# Fitting a nanobody to a SEC-C domain-containing protein

A surface that mixes oily and charged side chains poses a chemical problem: covering the oily groups can pay, but stripping water from the charges has a cost. This largely helical site on a SEC-C domain-containing protein from a Spirochaetales bacterium presents that problem to a nanobody. The effects on binding described here are plausible, but structures and outcomes alike are computed, not measured.

Target: MERGRKQRLSWKVNLYKGLQRLSSHDPSGALKFFQIALEACPVSERKELARILYFTGITLRKIGLYDSAVKSWNAARRVCRSPLYSTYVKRFSNEYGMARQAHPELDDWRAFYSIQIGKYLKTKKSHSFGTLAEQDMIRDLIFDAWQELIRSGRLLGKTAKEKLKEFHNHEIIFPYFFVPETIAMSLGQVERQRQGMRLCPCGSGLPFHLCCGRRQGGWSALGGKL

Starting nanobody: QVQLVESGGGLVQPGGSLRLSCAASRSISSFIYMGWYRQAPGKERESVASHFKGGRTYYADSVKGRFTISRDNAKNTVYLQMNSLKPEDTAVYYCTTHGMDSPPGSWGQGTQVTVSS

A model of the two together, with the target as the first chain:
Amino acid sequence: MERGRKQRLSWKVNLYKGLQRLSSHDPSGALKFFQIALEACPVSERKELARILYFTGITLRKIGLYDSAVKSWNAARRVCRSPLYSTYVKRFSNEYGMARQAHPELDDWRAFYSIQIGKYLKTKKSHSFGTLAEQDMIRDLIFDAWQELIRSGRLLGKTAKEKLKEFHNHEIIFPYFFVPETIAMSLGQVERQRQGMRLCPCGSGLPFHLCCGRRQGGWSALGGKL
Amino acid sequence: QVQLVESGGGLVQPGGSLRLSCAASRSISSFIYMGWYRQAPGKERESVASHFKGGRTYYADSVKGRFTISRDNAKNTVYLQMNSLKPEDTAVYYCTTHGMDSPPGSWGQGTQVTVSS
């Protein structure tokens, strides 16, 4: 009895604290409280869960984590229908569920890049880049493949759904096949020391193993469906 | 975050020229996209010119042959050379950028261009 009542009060208290930090121009502080509220809020409280996700989205946008903000607003809309959440999704999201860009080709590129990065990282036990040099090399390879795809004309006249299917079906031969991991790991030790903490590539501000590397509960429940 | 500052706007007579500048707070050599947009009163914002990494450029039909987008990586600056200006070119002009793997693009605050006798 006491624990059920404390859990309900905990998520409401943390929602209130998050709102106070947000109004005090401390979005990084606010995000911490909203994450606690989101984890503690019962799934049956659909209106309040969506409300936490809505303010999480506002907070993420103020921090500059635009894709994460859009994912949070899309999640709010799925949890609870509201003209407010639909308006935010229409205004800030593209058809791939990512932050809308100035040019449609950029929206397509970012979707393609996200898919190909995901394919590459799944082939590694760590599910992460070992070095900045590895990340730069893989990014450049994906960009070269993108240039070839654009030049081919295969995307002309296609819908976002059809393009997404093309992106998923596109195969890239990644250089990890030709470069021993032991060499890459040696070079990566120096770069990891300079970087300090490695953040999740989704832009959440969390280490990967605490964000996109975990698909249960709070923040990771906001993950996209690319 | 990259900050963008547009400049070079002003009042000009029909047939005149202006060069808009967009100064970036950091290196633009890694950007996949640099673009100019404009918004006239009562109208939606529209793409004017786009410059993609690798050299591809795109222009709105209404400005083809009159406007030229360019970039100077050493100065971290993107330019829009506007020639043969017409009254319908009157608008606030915005610069925007996008990195290859960094956050979504940034926008400047805009610079007013007025083409009037």
């Amino acid at each position: 009895m006491e624990r059920g009542r404390k859990q309900r009060l905990s998520w409401k208290v943390n929602l209130y604290k998050g709102l106070q930090r947000l109004s005090s121009h401390d979005p990084s502080g606010a995000l911490k409280f909203f994450q606690i509220a989101l984890e503690a809020c019962p799934v049956s409280e659909r209106k309040e869960l969506a409300r936490i996700l809505y303010f999480t989205g506002i907070t993420l946008r103020k921090i500059g984590l635009y894709d994460s903000a859009v994912k949070s607003w899309n999640a709010a809309r799925r949890v609870c229908r509201s003209p407010l959440y639909s308006t935010y999704v229409k205004r800030f999201s593209n058809e791939y569920g990512m932050a809308r860009q100035a040019h449609p080709e950029l929206d397509d590129w970012r979707a393609f890049y996200s898919i190909q990065i995901g394919k590459y990282l799944k082939t590694k036990k760590s599910h992460s880049f070992g070095t900045l040099a590895e990340q730069d090399m893989i990014r450049d390879l994906i960009f070269d493949a993108w240039q070839e795809l654009i030049r081919s004309g295969r995307l002309l006249g296609k819908t976002a759904k059809e393009k997404l299917k093309e992106f998923h079906n596109h195969e890239i031969i990644f250089p990890y096949f030709f470069v021993p991991e032991t060499i890459a790991m040696s070079l990566g030790q120096v770069e990891r020391q300079r970087q300090g903490m490695r953040l999740c590539p989704c832009g959440s501000g969390l280490p990967f193993h605490l964000c996109c590397g975990r698909r249960q509960g709070g923040w990771s429940a906001l993950g996209g469906k690319l | 975050q990259v900050q963008l500052v547009e400049s070079g706007g002003g009042l000009v007579q029909p047939g005149g020229s202006l060069r808009l500048s967009c100064a970036a707070s950091r290196s633009i050599s890694s950007f996949i996209y640099m673009g100019w947009y404009r918004q006239a009163p009562g109208k939606e914002r529209e793409s004017v010119a786009s410059h993609f990494k690798g050299g591809r450029t795109y222009y709105a039909d209404s400005v083809k042959g009159r406007f030229t987008i360019s970039r100077d990586n050493a100065k971290n600056t993107v330019y829009l050379q506007m020639n043969s200006l017409k009254p319908e070119d009157t608008a606030v002009y915005y610069c925007t950028t996008h990195g290859m793997d960094s956050p979504p693009g940034s926008w400047g605050q805009g610079t007013q261009v007025t083409v009037s006798s």

Numbering runs sequentially along each chain, without an antibody scheme. Each mutant is compared with the parent, the best design so far.

## F52T/T96M

Problem: In the binder's CDR2 loop, F52 rests against target H103, E105 and L106, while framework T96 has no steady contact. What do threonine and methionine do in their place?

Solution: The mutant ranks far worse, with no reliable pose. Losing the aromatic ring is a plausible cause, though T96M may contribute.

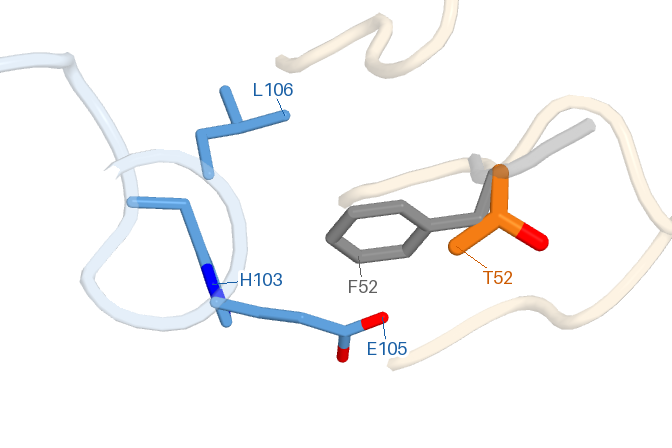
F52T on the parent's pose near target H103, E105 and L106, with the old side chain gray, the new one orange and target residues blue. The close-ups each come from a single predicted structure, whose polar contacts are dashed; the text follows the consensus of the predictions, so the two can differ.

## S50N

Problem: S50 in CDR2 only grazes target H103. How does the larger asparagine fare?

Solution: The swap is expected to help and is carried forward. N50 now lies against H103, and binder R56 gains contact with target I150. The longer side chain probably fills a small gap.

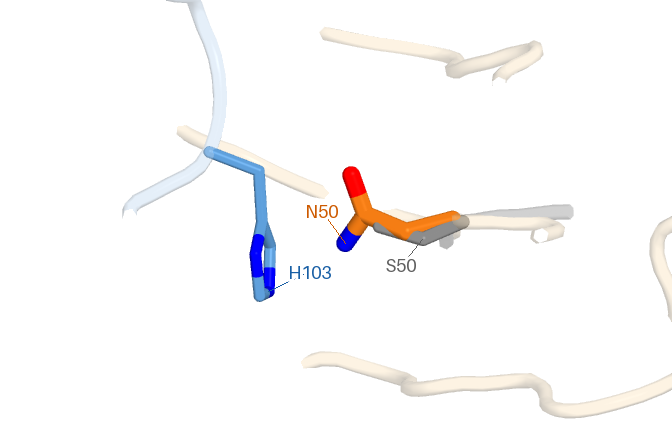
S50N beside target H103.

## R56S

Problem: R56 in CDR2 forms a salt bridge with target E105 and leans on I150. What happens with serine here?

Solution: This is expected to be a much weaker binder, and its placement is uncertain. Serine has neither the charge nor the reach of arginine, which suggests that the lost contacts matter.

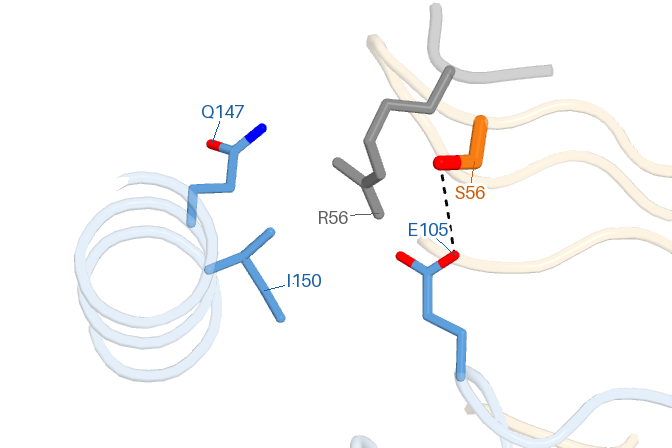
R56S with target E105, Q147 and I150.

## I32D/F52L/G105H

Problem: I32 in CDR1 touches target L106, W109 and F143. Binder F52 meets target H103, E105 and L106, and G105 in CDR3 brushes target Q101. How do these three swaps fare together?

Solution: The calculation strongly disfavors them and settles on no convincing pose. A charge facing the hydrophobic patch is a likely liability, but no swap can be singled out.

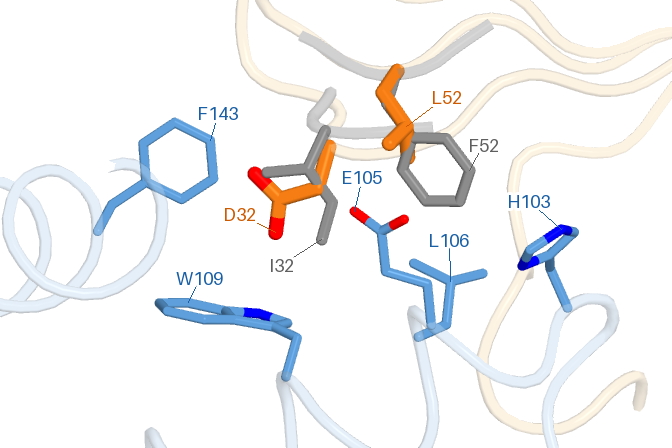
I32D and F52L on the parent's pose, with target H103, E105, L106, W109 and F143.

## I32T

Problem: Binder I32 sits against target L106, W109 and F143. What follows from threonine, which is also branched but smaller and polar?

Solution: The mutant ranks far worse and cannot be placed reliably. This patch appears to need a substantial nonpolar partner.

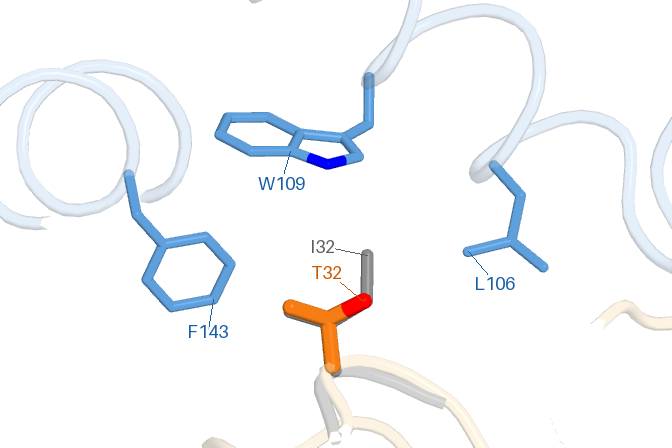
I32T on the parent's pose, facing target L106, W109 and F143.

## Y33F/K53R/R56K

Problem: Y33 in CDR1 contacts target H103 and L106. In CDR2, K53 touches target F143, and R56 engages target E105 and I150. What is the effect of three swaps that each keep their chemical class?

Solution: Together they are expected to hurt badly, and no trustworthy pose emerges. Lysine may not reproduce arginine's reach and hydrogen bonding at E105, though the other swaps cloud that reading.

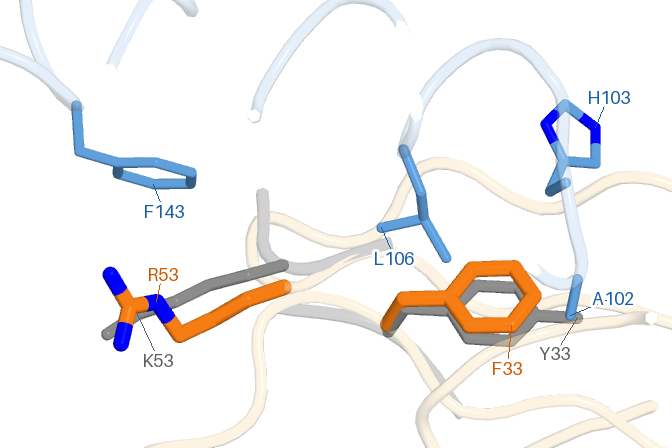
Y33F and K53R on the parent's pose, with target A102, H103, L106 and F143.

## R56L/G105F

Problem: Binder R56 pairs with target E105 and touches I150, while binder G105 skims target Q101. How do two hydrophobic replacements rank?

Solution: They rank far worse, leaving the pose unresolved. Leucine cannot form the salt bridge, a likely cost, and the role of G105F is unknown.

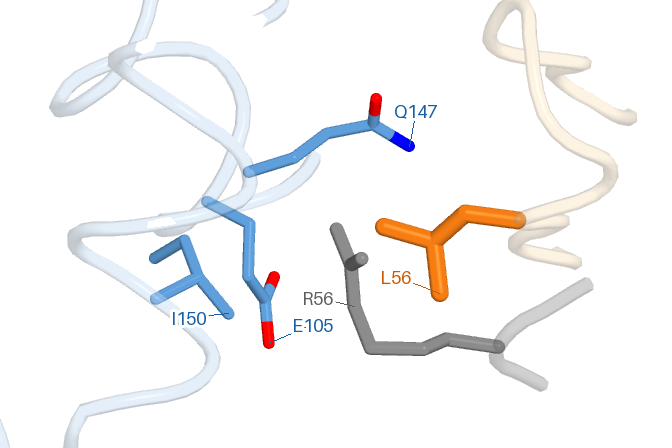
R56L with target E105, Q147 and I150.

## F52Q/G54L/D101L

Problem: In CDR2, F52 covers target H103, E105 and L106, and G54 grazes target Q147. D101 in CDR3 touches target Y113 and forms a salt bridge with R139. What comes of changing all three?

Solution: A much weaker binder is expected, with no dependable pose. The lost ring, the bulk replacing glycine and the lost charge are all possible causes that this mutant cannot separate.

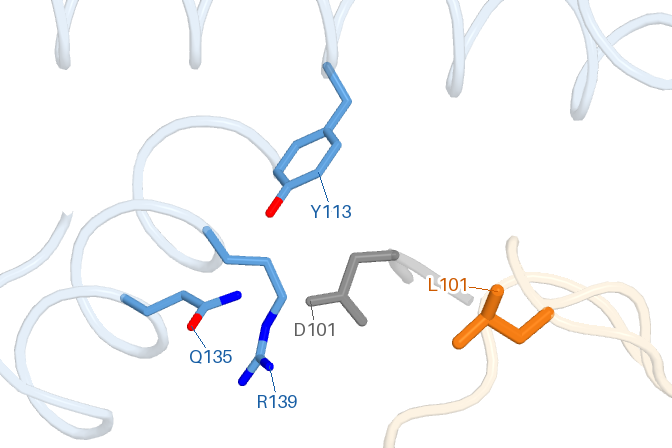
D101L on the parent's pose, with target Y113, Q135 and R139.

## Y33W

Problem: Binder Y33 lies against target H103 and L106. What does a larger aromatic side chain do?

Solution: The swap is disfavored by the calculation. The nanobody adopts a different pose, in which W33 keeps L106 but loses H103. The indole may be too bulky for the original arrangement.

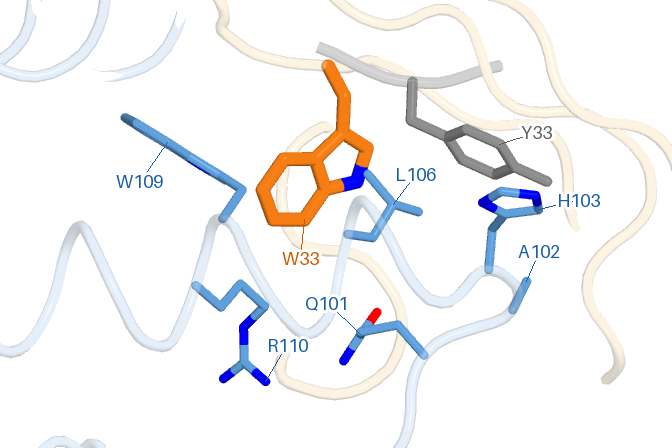
Y33W with target Q101, A102, H103, L106, W109 and R110.

## S102Y

Problem: S102 in CDR3 makes only glancing contact with target R110. How does tyrosine compare?

Solution: The mutant ranks about the same, so the parent keeps serine. Y102 merely brushes target L199, suggesting that the ring finds little to hold.

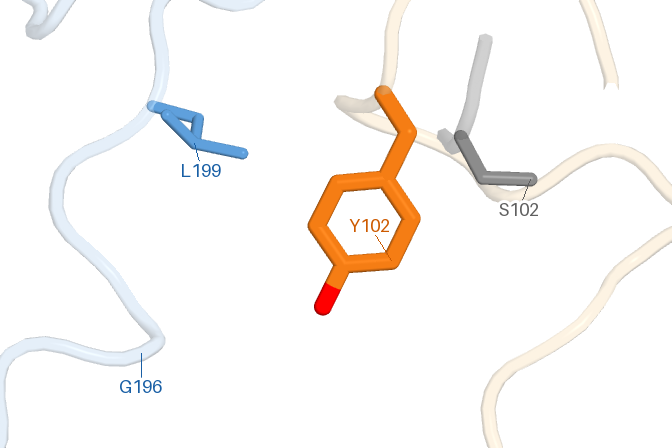
S102Y near target G196 and L199.

## H98Q/P104R

Problem: In CDR3, H98 hydrogen-bonds to target Q101 and contacts L106 and R110, while P104 rests on target Y66 and Q101. What do glutamine and arginine change?

Solution: The pair is favored by the calculation and joins the parent. Q98 keeps the Q101 bond and L106 contact, and R104 hydrogen-bonds to Y66, despite lying near the like charge of target R61. Binder S102 and P103 gain backbone hydrogen bonds to target R110 and Q101, respectively. A better-seated loop may explain the gain, which cannot be assigned to either swap alone.

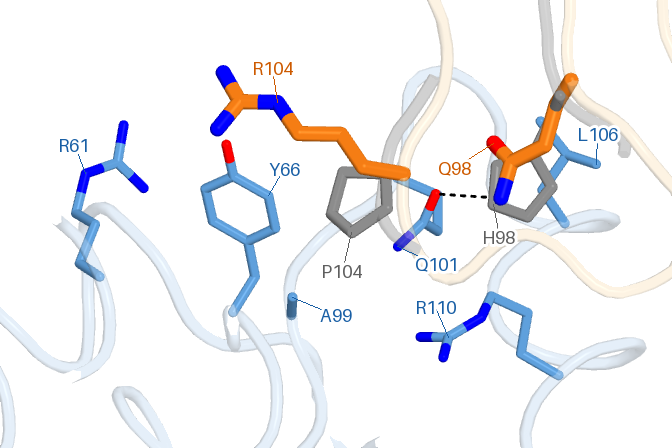
H98Q and P104R with target R61, Y66, Q101, L106 and R110.

## R56Y/D101S/R104N

Problem: Binder R56 forms a salt bridge with target E105, hydrogen-bonds to Q147 and touches I150. Binder D101 pairs with target R139, and binder R104 bonds to target Y66. What if all three become neutral?

Solution: The result ranks far worse. Y56 scarcely reaches E105, S101 touches target Y113, and N104 contacts Y66 without the hydrogen bond. Binder Y33, Y37 and N50 gain hydrogen bonds to target H103, but those from binder Y37 to target A102 and binder S102 to target R110 disappear. The gains apparently cannot offset the losses, which include both salt bridges.

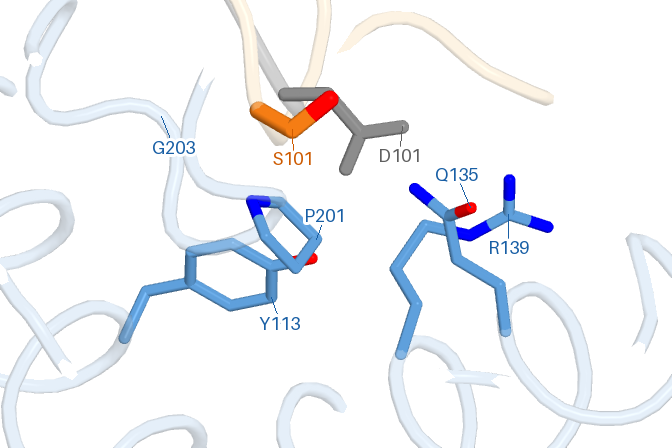
D101S with target Y113, Q135, R139, P201 and G203.

## G54N

Problem: G54 in CDR2 lightly touches target Q147. What happens when it gains a side chain?

Solution: The swap is expected to hurt greatly. The pose changes, with N54 against target F143. Glycine's small size or backbone freedom may be needed for the parent's fit.

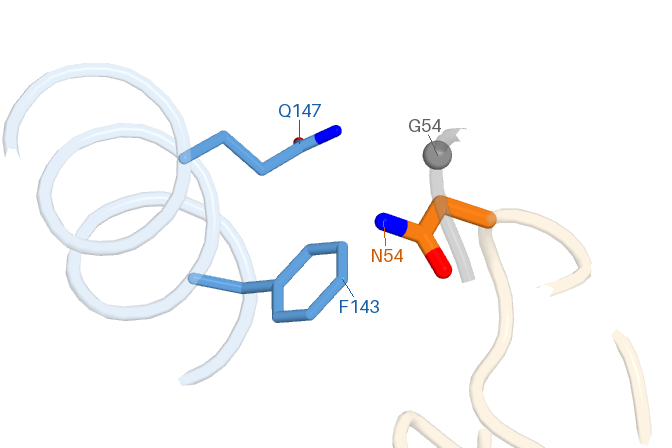
G54N with target F143 and Q147.

## Y33H/G54E/Y58W

Problem: Binder Y33 meets target H103 and L106, and binder G54 skims target Q147. Y58 in CDR2 lies on target H103 and hydrogen-bonds to E105. How does this combination fare?

Solution: It is strongly disfavored by the calculation, with no clear pose. Tryptophan lacks the hydroxyl, histidine is more polar and glutamate replaces a seemingly sensitive glycine, so any of them could contribute.

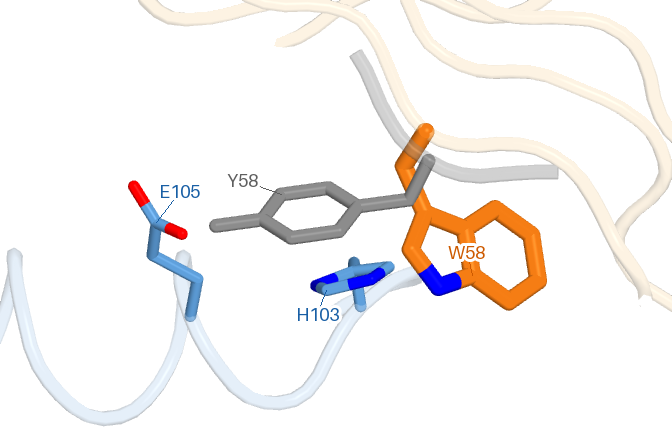
Y58W on the parent's pose, beside target H103 and E105.

## I32F/Y33F/D101L

Problem: Binder I32 touches target W109 and F143, binder Y33 contacts target H103 and L106, and binder D101 forms a salt bridge with target R139. What do two phenylalanines and a leucine do?

Solution: The mutant is expected to be a stronger binder and becomes the parent. F32 spans L106, W109 and F143, while F33 keeps tyrosine's contacts. L101 gives up the salt bridge but lies against target Y113 and R139, and binder P103 gains contact with target Y66. Broader nonpolar packing is the likely reason, although no swap is isolated.

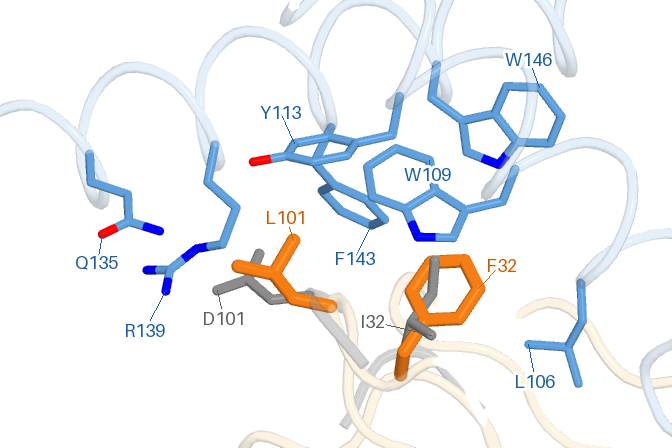
D101L and I32F with target L106, W109, Y113, R139, F143 and W146.

## F32S/R56H/P103D

Problem: Binder F32 covers target L106, W109 and F143, and binder R56 engages target E105 and I150. P103 in CDR3 touches target Y66 and bonds through its backbone to Q101. Where do serine, histidine and aspartate leave the design?

Solution: It ranks far worse, and no reliable pose is found. Removing both the ring and the arginine probably costs much, in line with I32T and R56S, while the share of P103D is unclear.

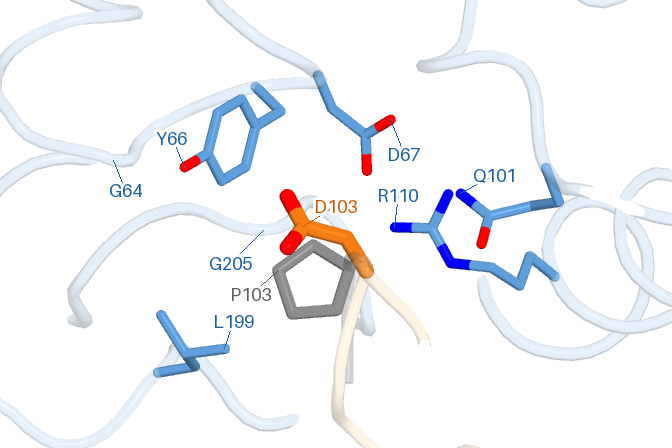
P103D with target residues including Y66, D67, Q101 and R110.

## What this target wants

The best design carries I32F/Y33F/S50N/H98Q/D101L/P104R. It ranks far better than the start, and its interface is predicted with confidence.

Final nanobody: QVQLVESGGGLVQPGGSLRLSCAASRSISSFFFMGWYRQAPGKERESVANHFKGGRTYYADSVKGRFTISRDNAKNTVYLQMNSLKPEDTAVYYCTTQGMLSPRGSWGQGTQVTVSS

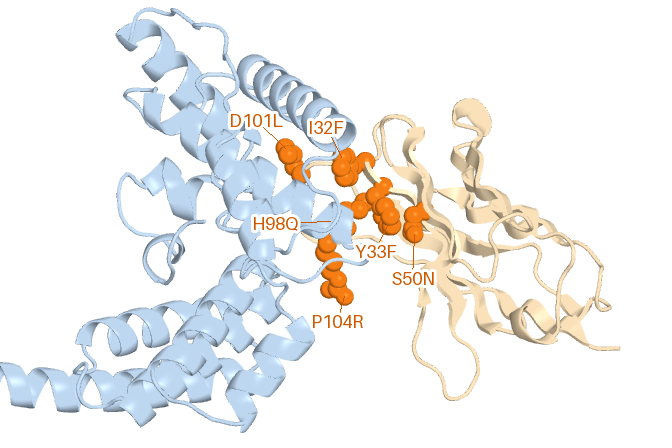
The final complex, with the target pale blue, the binder pale orange and side chains that differ from the start as orange spheres.

The predictions favor a nonpolar center. Binder F32 covers target L106, W109 and F143, while binder F33 and F52 meet target H103 and L106. Binder M100 lies against target W109, R139 and F143, and leucine serves at binder position 101 without a salt bridge.

Around that center, they favor specific polar partners: binder R56 and Y58 for target E105, binder N50 for target H103, and framework Y37 for the backbone of target A102. In CDR3, Q98 and R104 are favored as a pair, with the loop hydrogen-bonding to target Y66, Q101 and R110.

In the binder, the predictions argue against a small polar residue at 32, tryptophan at 33, and replacing G54 or R56. Keeping F52 also looks prudent, although it is only ever changed alongside other residues.